# Reviewing a minibinder against an ArsR family regulator

This site asks a binder to cover small nonpolar side chains that lie among charged and polar ones. Prolines and valines favor being shielded from water, while the arginines around them are costly to bury without a partner. The target is a DNA-binding transcriptional regulator of the ArsR family from Actinomycetes, and the binder is a 76-residue protein with three helices.

Target sequence: MSTCQHGGVDTHTTDAAPPPPTAAVPPDVELAHAVDVLRLLADRTRLAVLAMLDGTEMSVTAIAEALDRPVPAVSQHLARLRAGRLVTARRDGTTVWYGQPDEHVAALVTNVLQHTEHALYETPPHHRTG

Starting binder: QRRRWSLEDLEETADALERLADRIERGEELDEEAEVARIFLEEQGEAFSRAGLADAFFRMRDASVSEFGALRPALQ

Computed backbone of the complex, before any changes:
Amino acid sequence: MSTCQHGGVDTHTTDAAPPPPTAAVPPDVELAHAVDVLRLLADRTRLAVLAMLDGTEMSVTAIAEALDRPVPAVSQHLARLRAGRLVTARRDGTTVWYGQPDEHVAALVTNVLQHTEHALYETPPHHRTG
Amino acid sequence: QRRRWSLEDLEETADALERLADRIERGEELDEEAEVARIFLEEQGEAFSRAGLADAFFRMRDASVSEFGALRPALQ
């Protein structure tokens, strides 16, 4: 592994809690990959697919049925998500099972949806009327 | 059986299948999407090719549009 040097890098390892480190600004390579992830998430269908996969695995047919969308369209979105490592895919016989790769993806999608729900509604639409 | 796809759904599907057809014709690395499509086309009796994908799409379109544009035979 190559060593990248800045004046702040050497302060990250200590026995005690140091002053705030310089890790507040990630390397440009990491920011570029993060932007690529956000671009993949910037789609209504892909967000819905990821939300559906939280804590479970589903076939493309099941996902498409749940979203009421055509299988080929959903499969294309899944392929884009898989290429960006936002979903996993495993073949089991004639079925391909899709899932989320880790809890970070799940948390990101959940946080975005929960935040935007509160931003759009002070009282969610399904709240009581009476 | 009686799925009624919106025009937006049909457009997105056509785009997806066209991109997949391009990848198939170029001999690109096949992923899980391509495997799902291969199995799906086999079940419909269609070749794993641009022509097979197009035929599958047109059946989807015709089934959906038959409720809106049943008079379209004159445009054939």
């Amino acid at each position: 592994m190559s060593t990248c040097q800045h004046g702040g890098v050497d302060t990250h390892t200590t026995d005690a809690a140091p002053p705030p480190p310089t890790a507040a600004v990630p390397p440009d390579v990491e920011l570029a990959h993060a932007v690529d992830v956000l671009r993949l998430l910037a789609d209504r269908t892909r967000l819905a697919v990821l939300a559906m996969l939280d804590g479970t695995e589903m076939s493309v047919t099941a996902i498409a049925e749940a979203l009421d969308r055509p299988v080929p369209a959903v499969s294309q979105h899944l392929a884009r998500l898989r290429a960006g490592r936002l979903v996993t895919a495993r073949r089991d016989g004639t079925t391909v099972w899709y899932g989320q790769p880790d809890e970070h993806v799940a948390a990101l999608v959940t946080n975005v949806l929960q935040h935007t729900e509160h931003a759009l509604y002070e009282t969610p639409p399904h709240h009581r009327t009476g | 059986q009686r799925r009624r796809w919106s025009l937006e759904d049909l457009e997105e599907t056509a785009d997806a299948l066209e991109r997949l057809a391009d990848r198939i014709e170029r001999g690109e690395e096949l992923d899980e999407e391509a495997e799902v499509a291969r199995i799906f086309l086999e079940e419909q009796g269609e070749a794993f090719s641009r022509a097979g994908l197009a035929d599958a799409f047109f059946r989807m379109r015709d089934a959906s549009v038959s409720e809106f544009g049943a008079l379209r035979p004159a445009l054939q």

All structures and binding effects described here come from computation and would need to be confirmed at the bench. Each trial mutates the best design so far, called the reference, and is judged against it.

## Helix 2 and the target's strands

Trial 1 makes three mutations in binder helix 2: E to D at position 33, E to Y at position 35 and F to W at position 40. Predicted binding is greatly improved. Where E33 only grazes the target's S75 and A79, the shorter D33 rests against A79, forms a salt bridge with R82 and hydrogen-bonds to Y98.

Y35 gives up the glutamate's salt bridge to target R91, but lies against R91, T94 and V96 and hydrogen-bonds to the backbone of G93. W40 reaches the target's V71 and P72, whereas F40 has no lasting contact. Larger rings and a better-placed carboxylate could each contribute, and the trial does not separate them. All three mutations enter the reference.

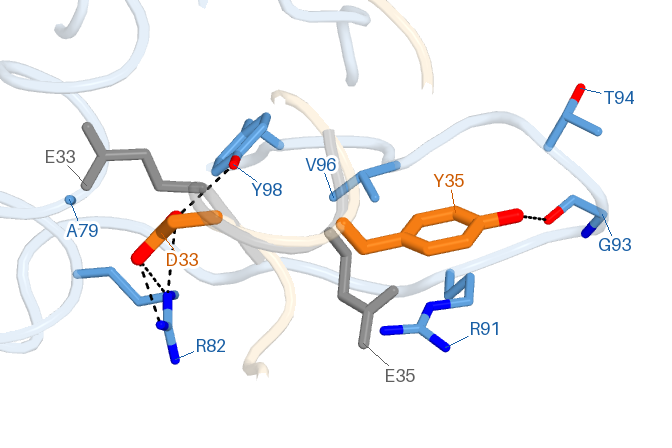
E to D at position 33 and E to Y at position 35, with old side chains in gray, new ones in orange and target residues, including R82, R91 and Y98, in blue. These views use one predicted model apiece and draw its polar contacts as dashes; the discussion ignores those that don't recur across predictions.

## Helix 1 at target P72

Trial 2, T to R at position 13, is predicted to bind far worse. The threonine in helix 1 sits against target P72, while the arginine variant cannot be placed reliably. A long cation probably lacks room here, and nearby target R69 may repel it.

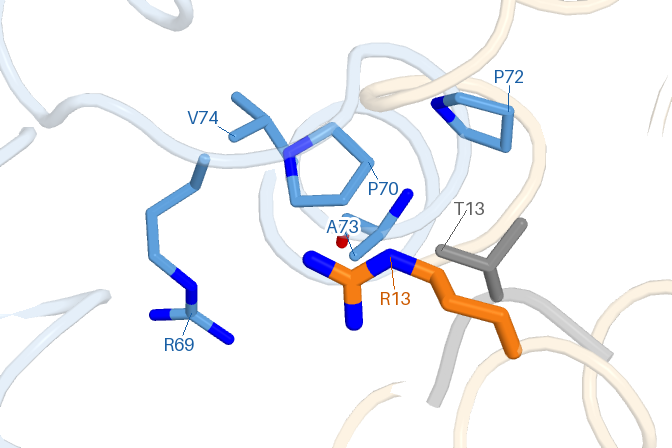
T to R at position 13, overlaid on the reference pose near target R69, P70 and P72.

Trial 3 changes T to F at position 13 and also comes out far behind in the prediction. No dependable pose remains to show the ring replacing threonine's contact with target P72. Since phenylalanine is uncharged, bulk is the likelier problem shared with arginine. The reference keeps T13.

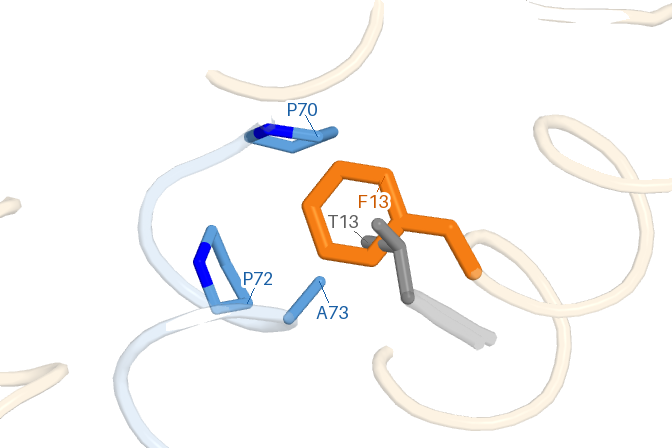
T to F at position 13, beside target P70, P72 and A73.

## Around target R82 and the proline patch

In trial 4, D to P at position 33 sharply reduces predicted binding. The aspartate's links to target R82 and Y98 are impossible for proline, and the binder's placement becomes uncertain. Proline also lacks a backbone NH and may alter the start of helix 2. D33 stays.

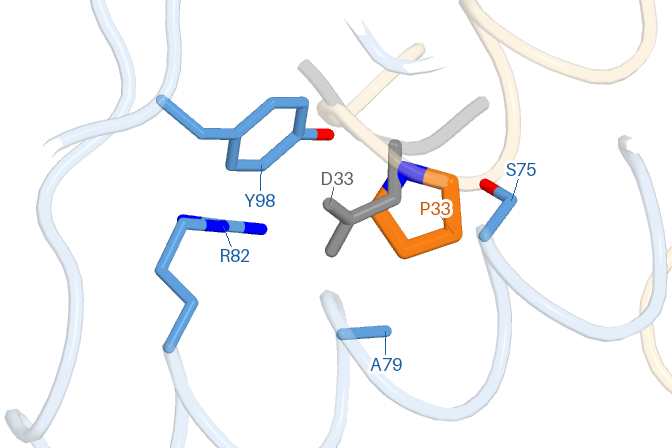
D to P at position 33, overlaid on the reference pose with target S75, A79, R82 and Y98.

Trial 5 combines L to V at position 17, E to R at position 32 and I to M at position 39, and is predicted to bind much more weakly. In the reference, L17 touches target P72, E32 pairs with target R82 and lies along A89 and V96, and I39 brushes target T94. The variant has no convincing pose and is dropped. Charge reversal beside R82 is a plausible cause, though this trial cannot assign blame.

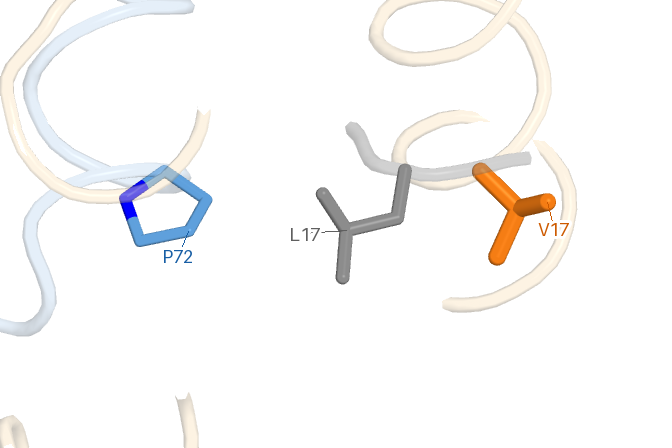
L to V at position 17, overlaid on the reference pose next to target P72.

Trial 6 introduces D to Q at position 9, D to Y at position 33 and M to L at position 60, a set predicted to be very harmful. It removes the charges that pair D9 with target R69 and D33 with target R82, and reshapes the helix 3 side chain that meets target P70. Losing these salt bridges may explain why no clear binding mode emerges, but the effects are entangled. None of the mutations is kept.

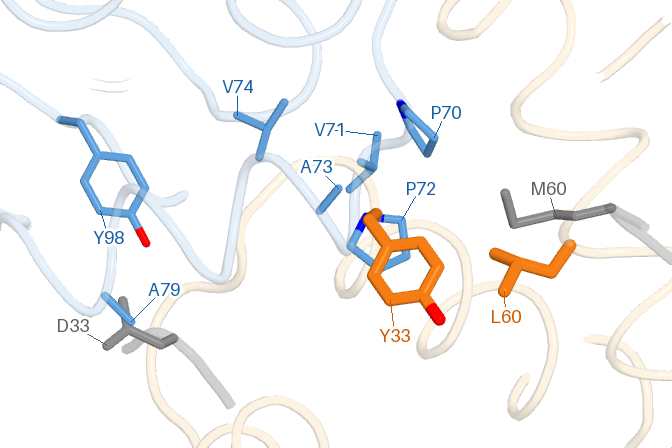
D to Y at position 33 and M to L at position 60, overlaid on the reference pose near target P70, P72, A79 and Y98.

## Helix 2 and the loop before it

With I to Q at position 39, trial 7 is predicted to bind worse. Isoleucine only skims target T94, and glutamine finds no steady partner in a complex where the binder sits differently. So light a contact does not readily explain the shift. I39 remains.

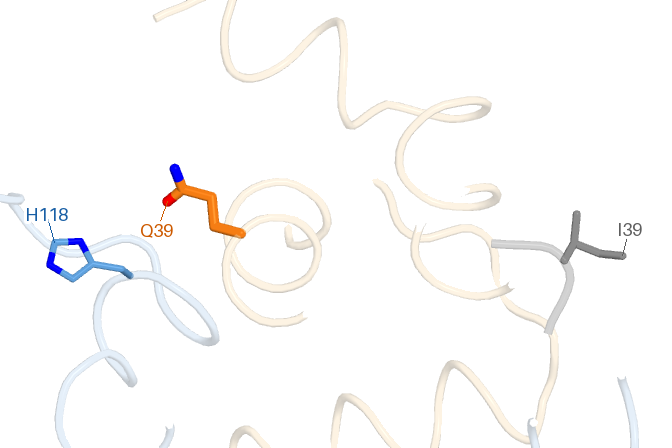
I to Q at position 39, with the old binder laid onto the new pose and target H118 drawn.

Trial 8, D to S at position 31, comes out far behind in the prediction. D31, in the loop before helix 2, forms a salt bridge with target R82, whereas serine makes no persistent contact. Binder D33 also loses its bonds to target R82 and Y98, which suggests that the loop aspartate helps organize the whole polar cluster. The reference retains it.

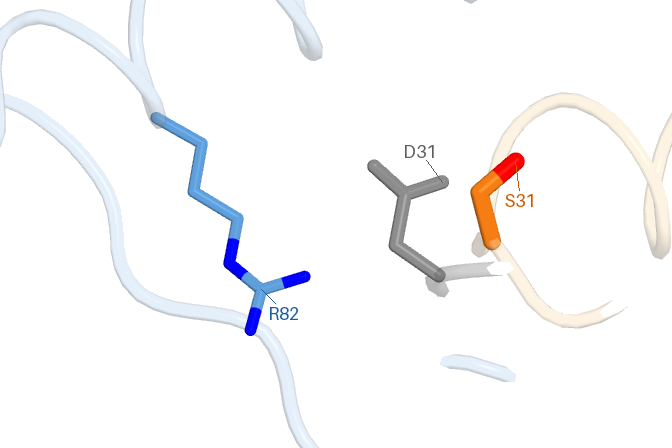
D to S at position 31, beside target R82.

## Along the target helix from P72 to R82

Trial 9 changes T to S at position 13, and predicted binding is improved. Serine touches target P72 just as threonine does, and the gains appear elsewhere: binder D15 hydrogen-bonds to target Q76, binder A16 meets P72, and binder D33 settles against R82. Removing a methyl group may let helix 1 sit closer, which would fit the poor predictions for arginine and phenylalanine here. S13 joins the reference.

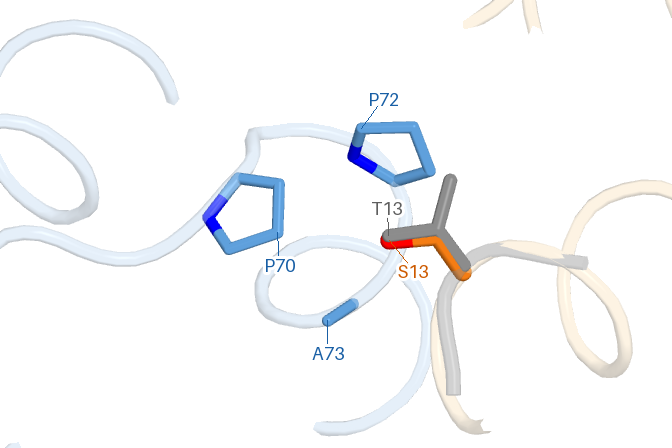
T to S at position 13, with target P70, P72 and A73.

In trial 10, D to L at position 33 is predicted to be very harmful. Leucine branches much as aspartate does, but cannot pair with target R82 or hydrogen-bond to Y98, and the complex is left unresolved. Shape alone seems insufficient here, and the mutation is discarded.

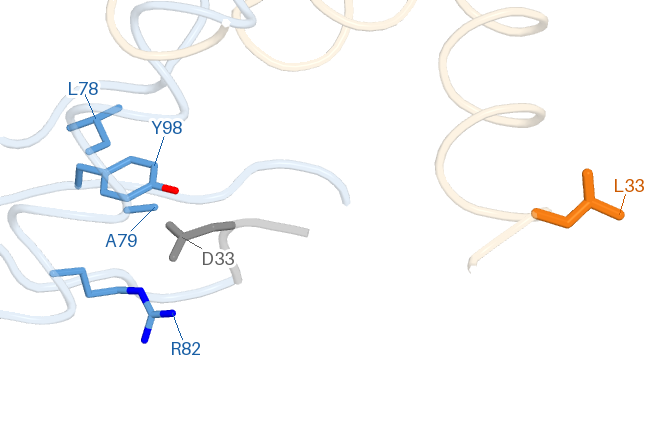
D to L at position 33, overlaid on the reference pose among target L78, A79, R82 and Y98.

Trial 11 makes E to R at position 32 alone and is predicted to bind far more weakly. The glutamate bridges to target R82 and lies against A89 and V96, while the variant has no trustworthy placement. Repulsion between the new arginine and R82 is the likely reason. E32 stays.

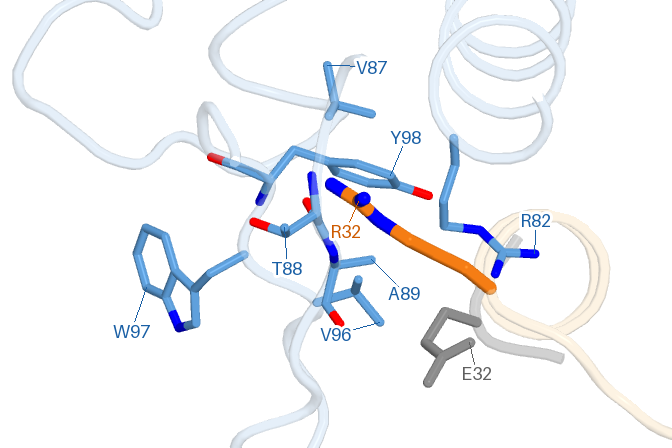
E to R at position 32, overlaid on the reference pose near target R82, A89 and V96.

Trial 12 isolates L to V at position 17, and predicted binding is greatly reduced. Valine still touches target P72, but contacts shift around it. Binder W5, E12 and A37 gain contact with target D68, A73 and P72, respectively. Meanwhile binder D15 loses its hydrogen bond to Q76, and binder E32 and D33 lose their close fit against A89 and R82. The shorter, beta-branched side chain may change how the helices sit, although these exchanges hardly explain so large an effect. L17 is retained.

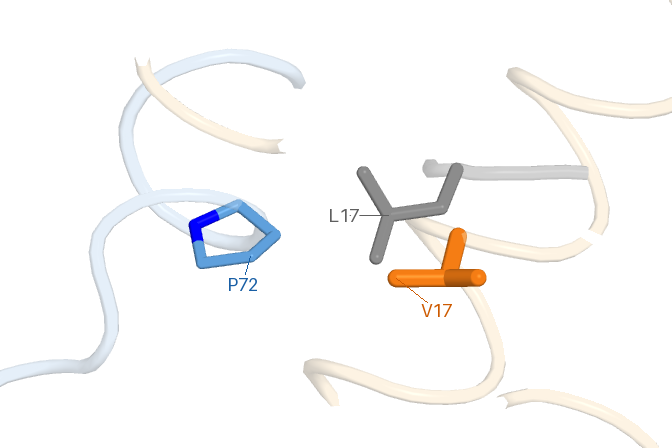
L to V at position 17, beside target P72.

## Helix 1 at target R69 and H77

Trial 13, E to Y at position 12, is predicted to bind far worse. The glutamate forms a salt bridge with target R69 and a hydrogen bond with H77. Tyrosine can hydrogen-bond but is neutral and much bulkier, and the variant, which has no well-defined pose, is set aside.

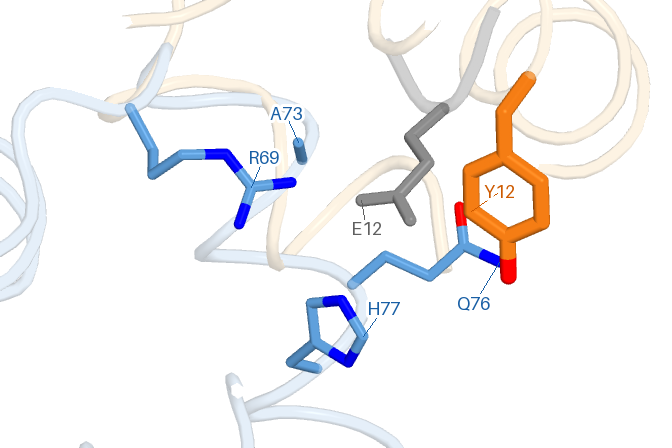
E to Y at position 12, overlaid on the reference pose with target R69, A73, Q76 and H77.

Trial 14 changes E to F at position 12 and likewise falls far behind in the prediction. Phenylalanine can make neither polar bond to target R69 and H77, and the binding mode is again uncertain. Together, the two aromatic variants suggest that a ring cannot stand in for this carboxylate. E12 stays.

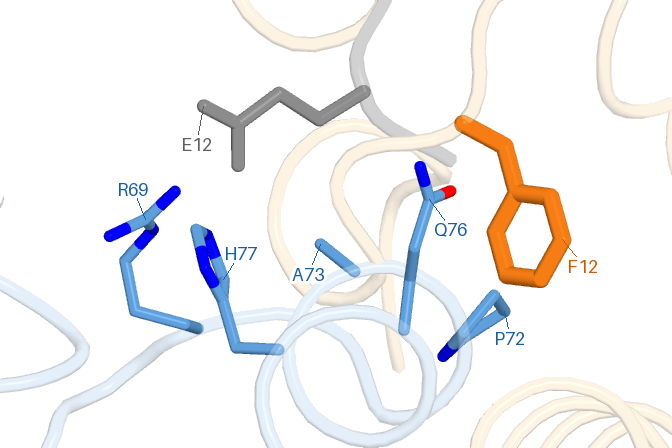
E to F at position 12, overlaid on the reference pose near target R69, Q76 and H77.

## The face of helix 2 and the binder's loops

With A to L at position 37, trial 15 is predicted to bind more tightly. Alanine has no steady contact, whereas leucine reaches target P72 and S75, probably filling spare room with a nonpolar side chain that suits a helix. Binder E12 also gains contact with target A73, while binder M60 loses touch with P72. L37 is carried forward.

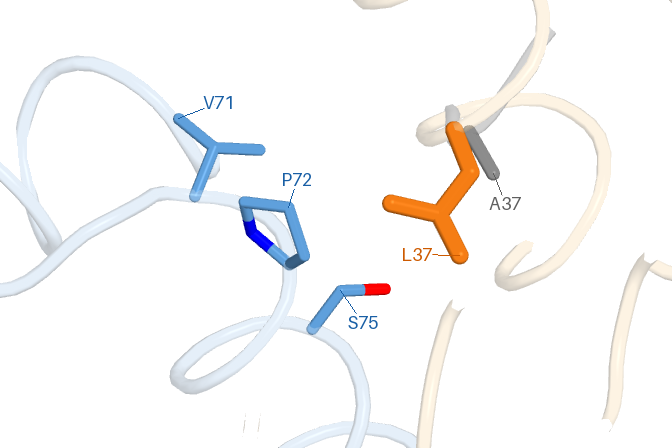
A to L at position 37, with target V71, P72 and S75.

In trial 16, D to Y at position 33 greatly reduces predicted binding. In the reference, D33 lies against target A79 and R82, bonds to R82 and Y98, and makes a backbone hydrogen bond with S75. Tyrosine holds none of these contacts, and the binder adopts another pose. The ring probably fits neither the space nor the charge of this spot, and it is not kept.

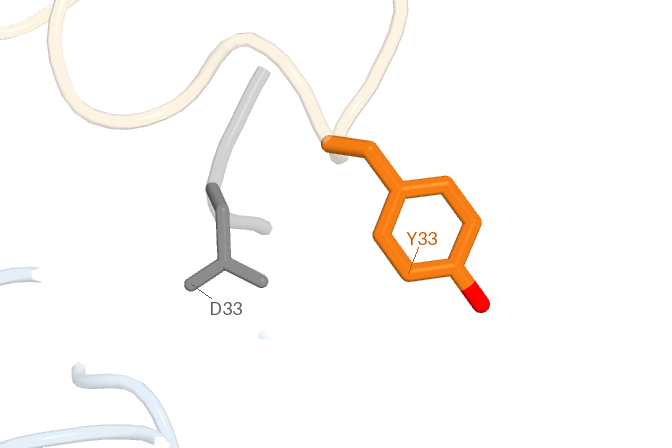
D to Y at position 33, with the old binder laid onto the new pose.

Trial 17, D to W at position 31, is predicted to be very harmful. It removes the loop's salt bridge to target R82 and yields no credible arrangement of the complex. Small serine and large tryptophan both fare badly, so the missing carboxylate is a better explanation than size. D31 remains.

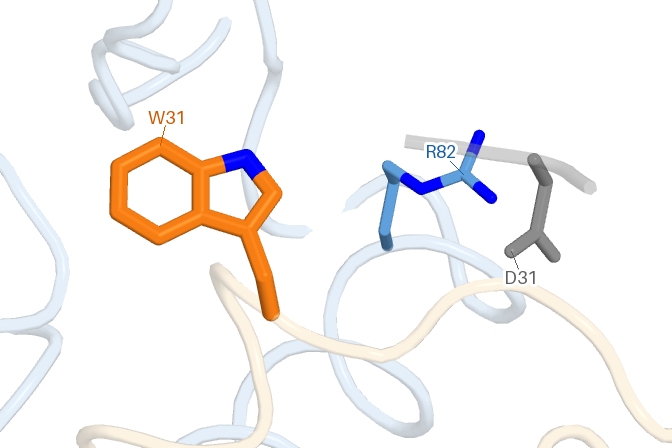
D to W at position 31, overlaid on the reference pose beside target R82.

Trial 18 combines W to K at position 5, D to W at position 33 and Y to T at position 35, and is predicted to bind far worse. Lysine puts a positive charge where W5 covers target R69 and P70. Tryptophan removes the acid facing target R82, and threonine is probably too short to span target R91, T94 and V96 as Y35 does. The variant cannot be positioned with confidence, no single mutation can be blamed, and the reference stands.

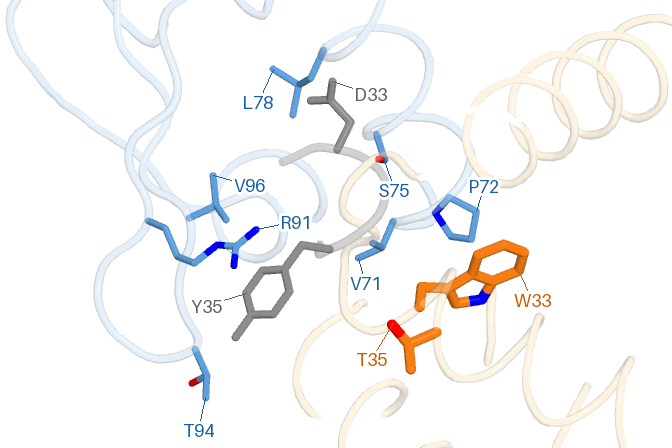
D to W at position 33 and Y to T at position 35, overlaid on the reference pose near target S75, R91, T94 and V96.

## The interface as a whole

The best design in the series is the variant from trial 15, which has a confidently modelled interface and is predicted to bind far better than the start. It differs from the start by carrying S13, D33, Y35, L37 and W40.

Final binder: QRRRWSLEDLEESADALERLADRIERGEELDEDAYVLRIWLEEQGEAFSRAGLADAFFRMRDASVSEFGALRPALQ

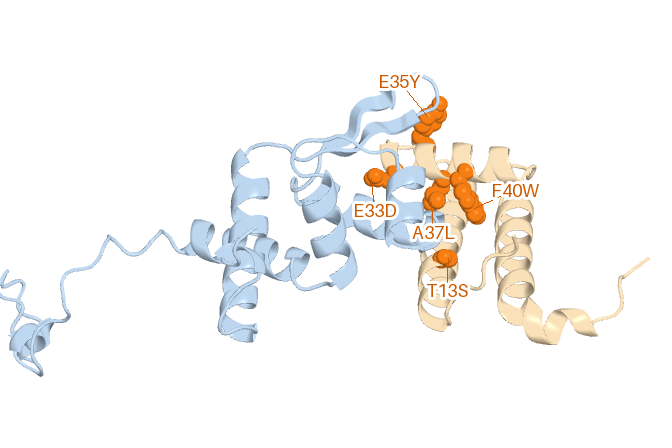
The whole final complex, with the target in pale blue, the binder in pale orange and side chains that differ from the start as orange spheres.

The predictions favor a binder with acidic groups on either side of a nonpolar center. On one side, binder D9 and E12 pair with target R69. On the other, binder D31, E32 and D33 gather around target R82, with D33 also reaching Y98. Between them, target P72 is best covered by a small residue at binder position 13 and leucines at 17 and 37. Binder W40 adds to that cover and Y35 lies against target R91, T94 and V96, although their predicted benefit is seen only together with D33.

The predictions disfavor bulk at binder position 13, valine at 17, aromatic rings at 12 and glutamine at 39. The most consistent warning concerns the acids facing target R82: every variant that removes the negative charge at binder position 31, 32 or 33 is predicted to bind far more weakly.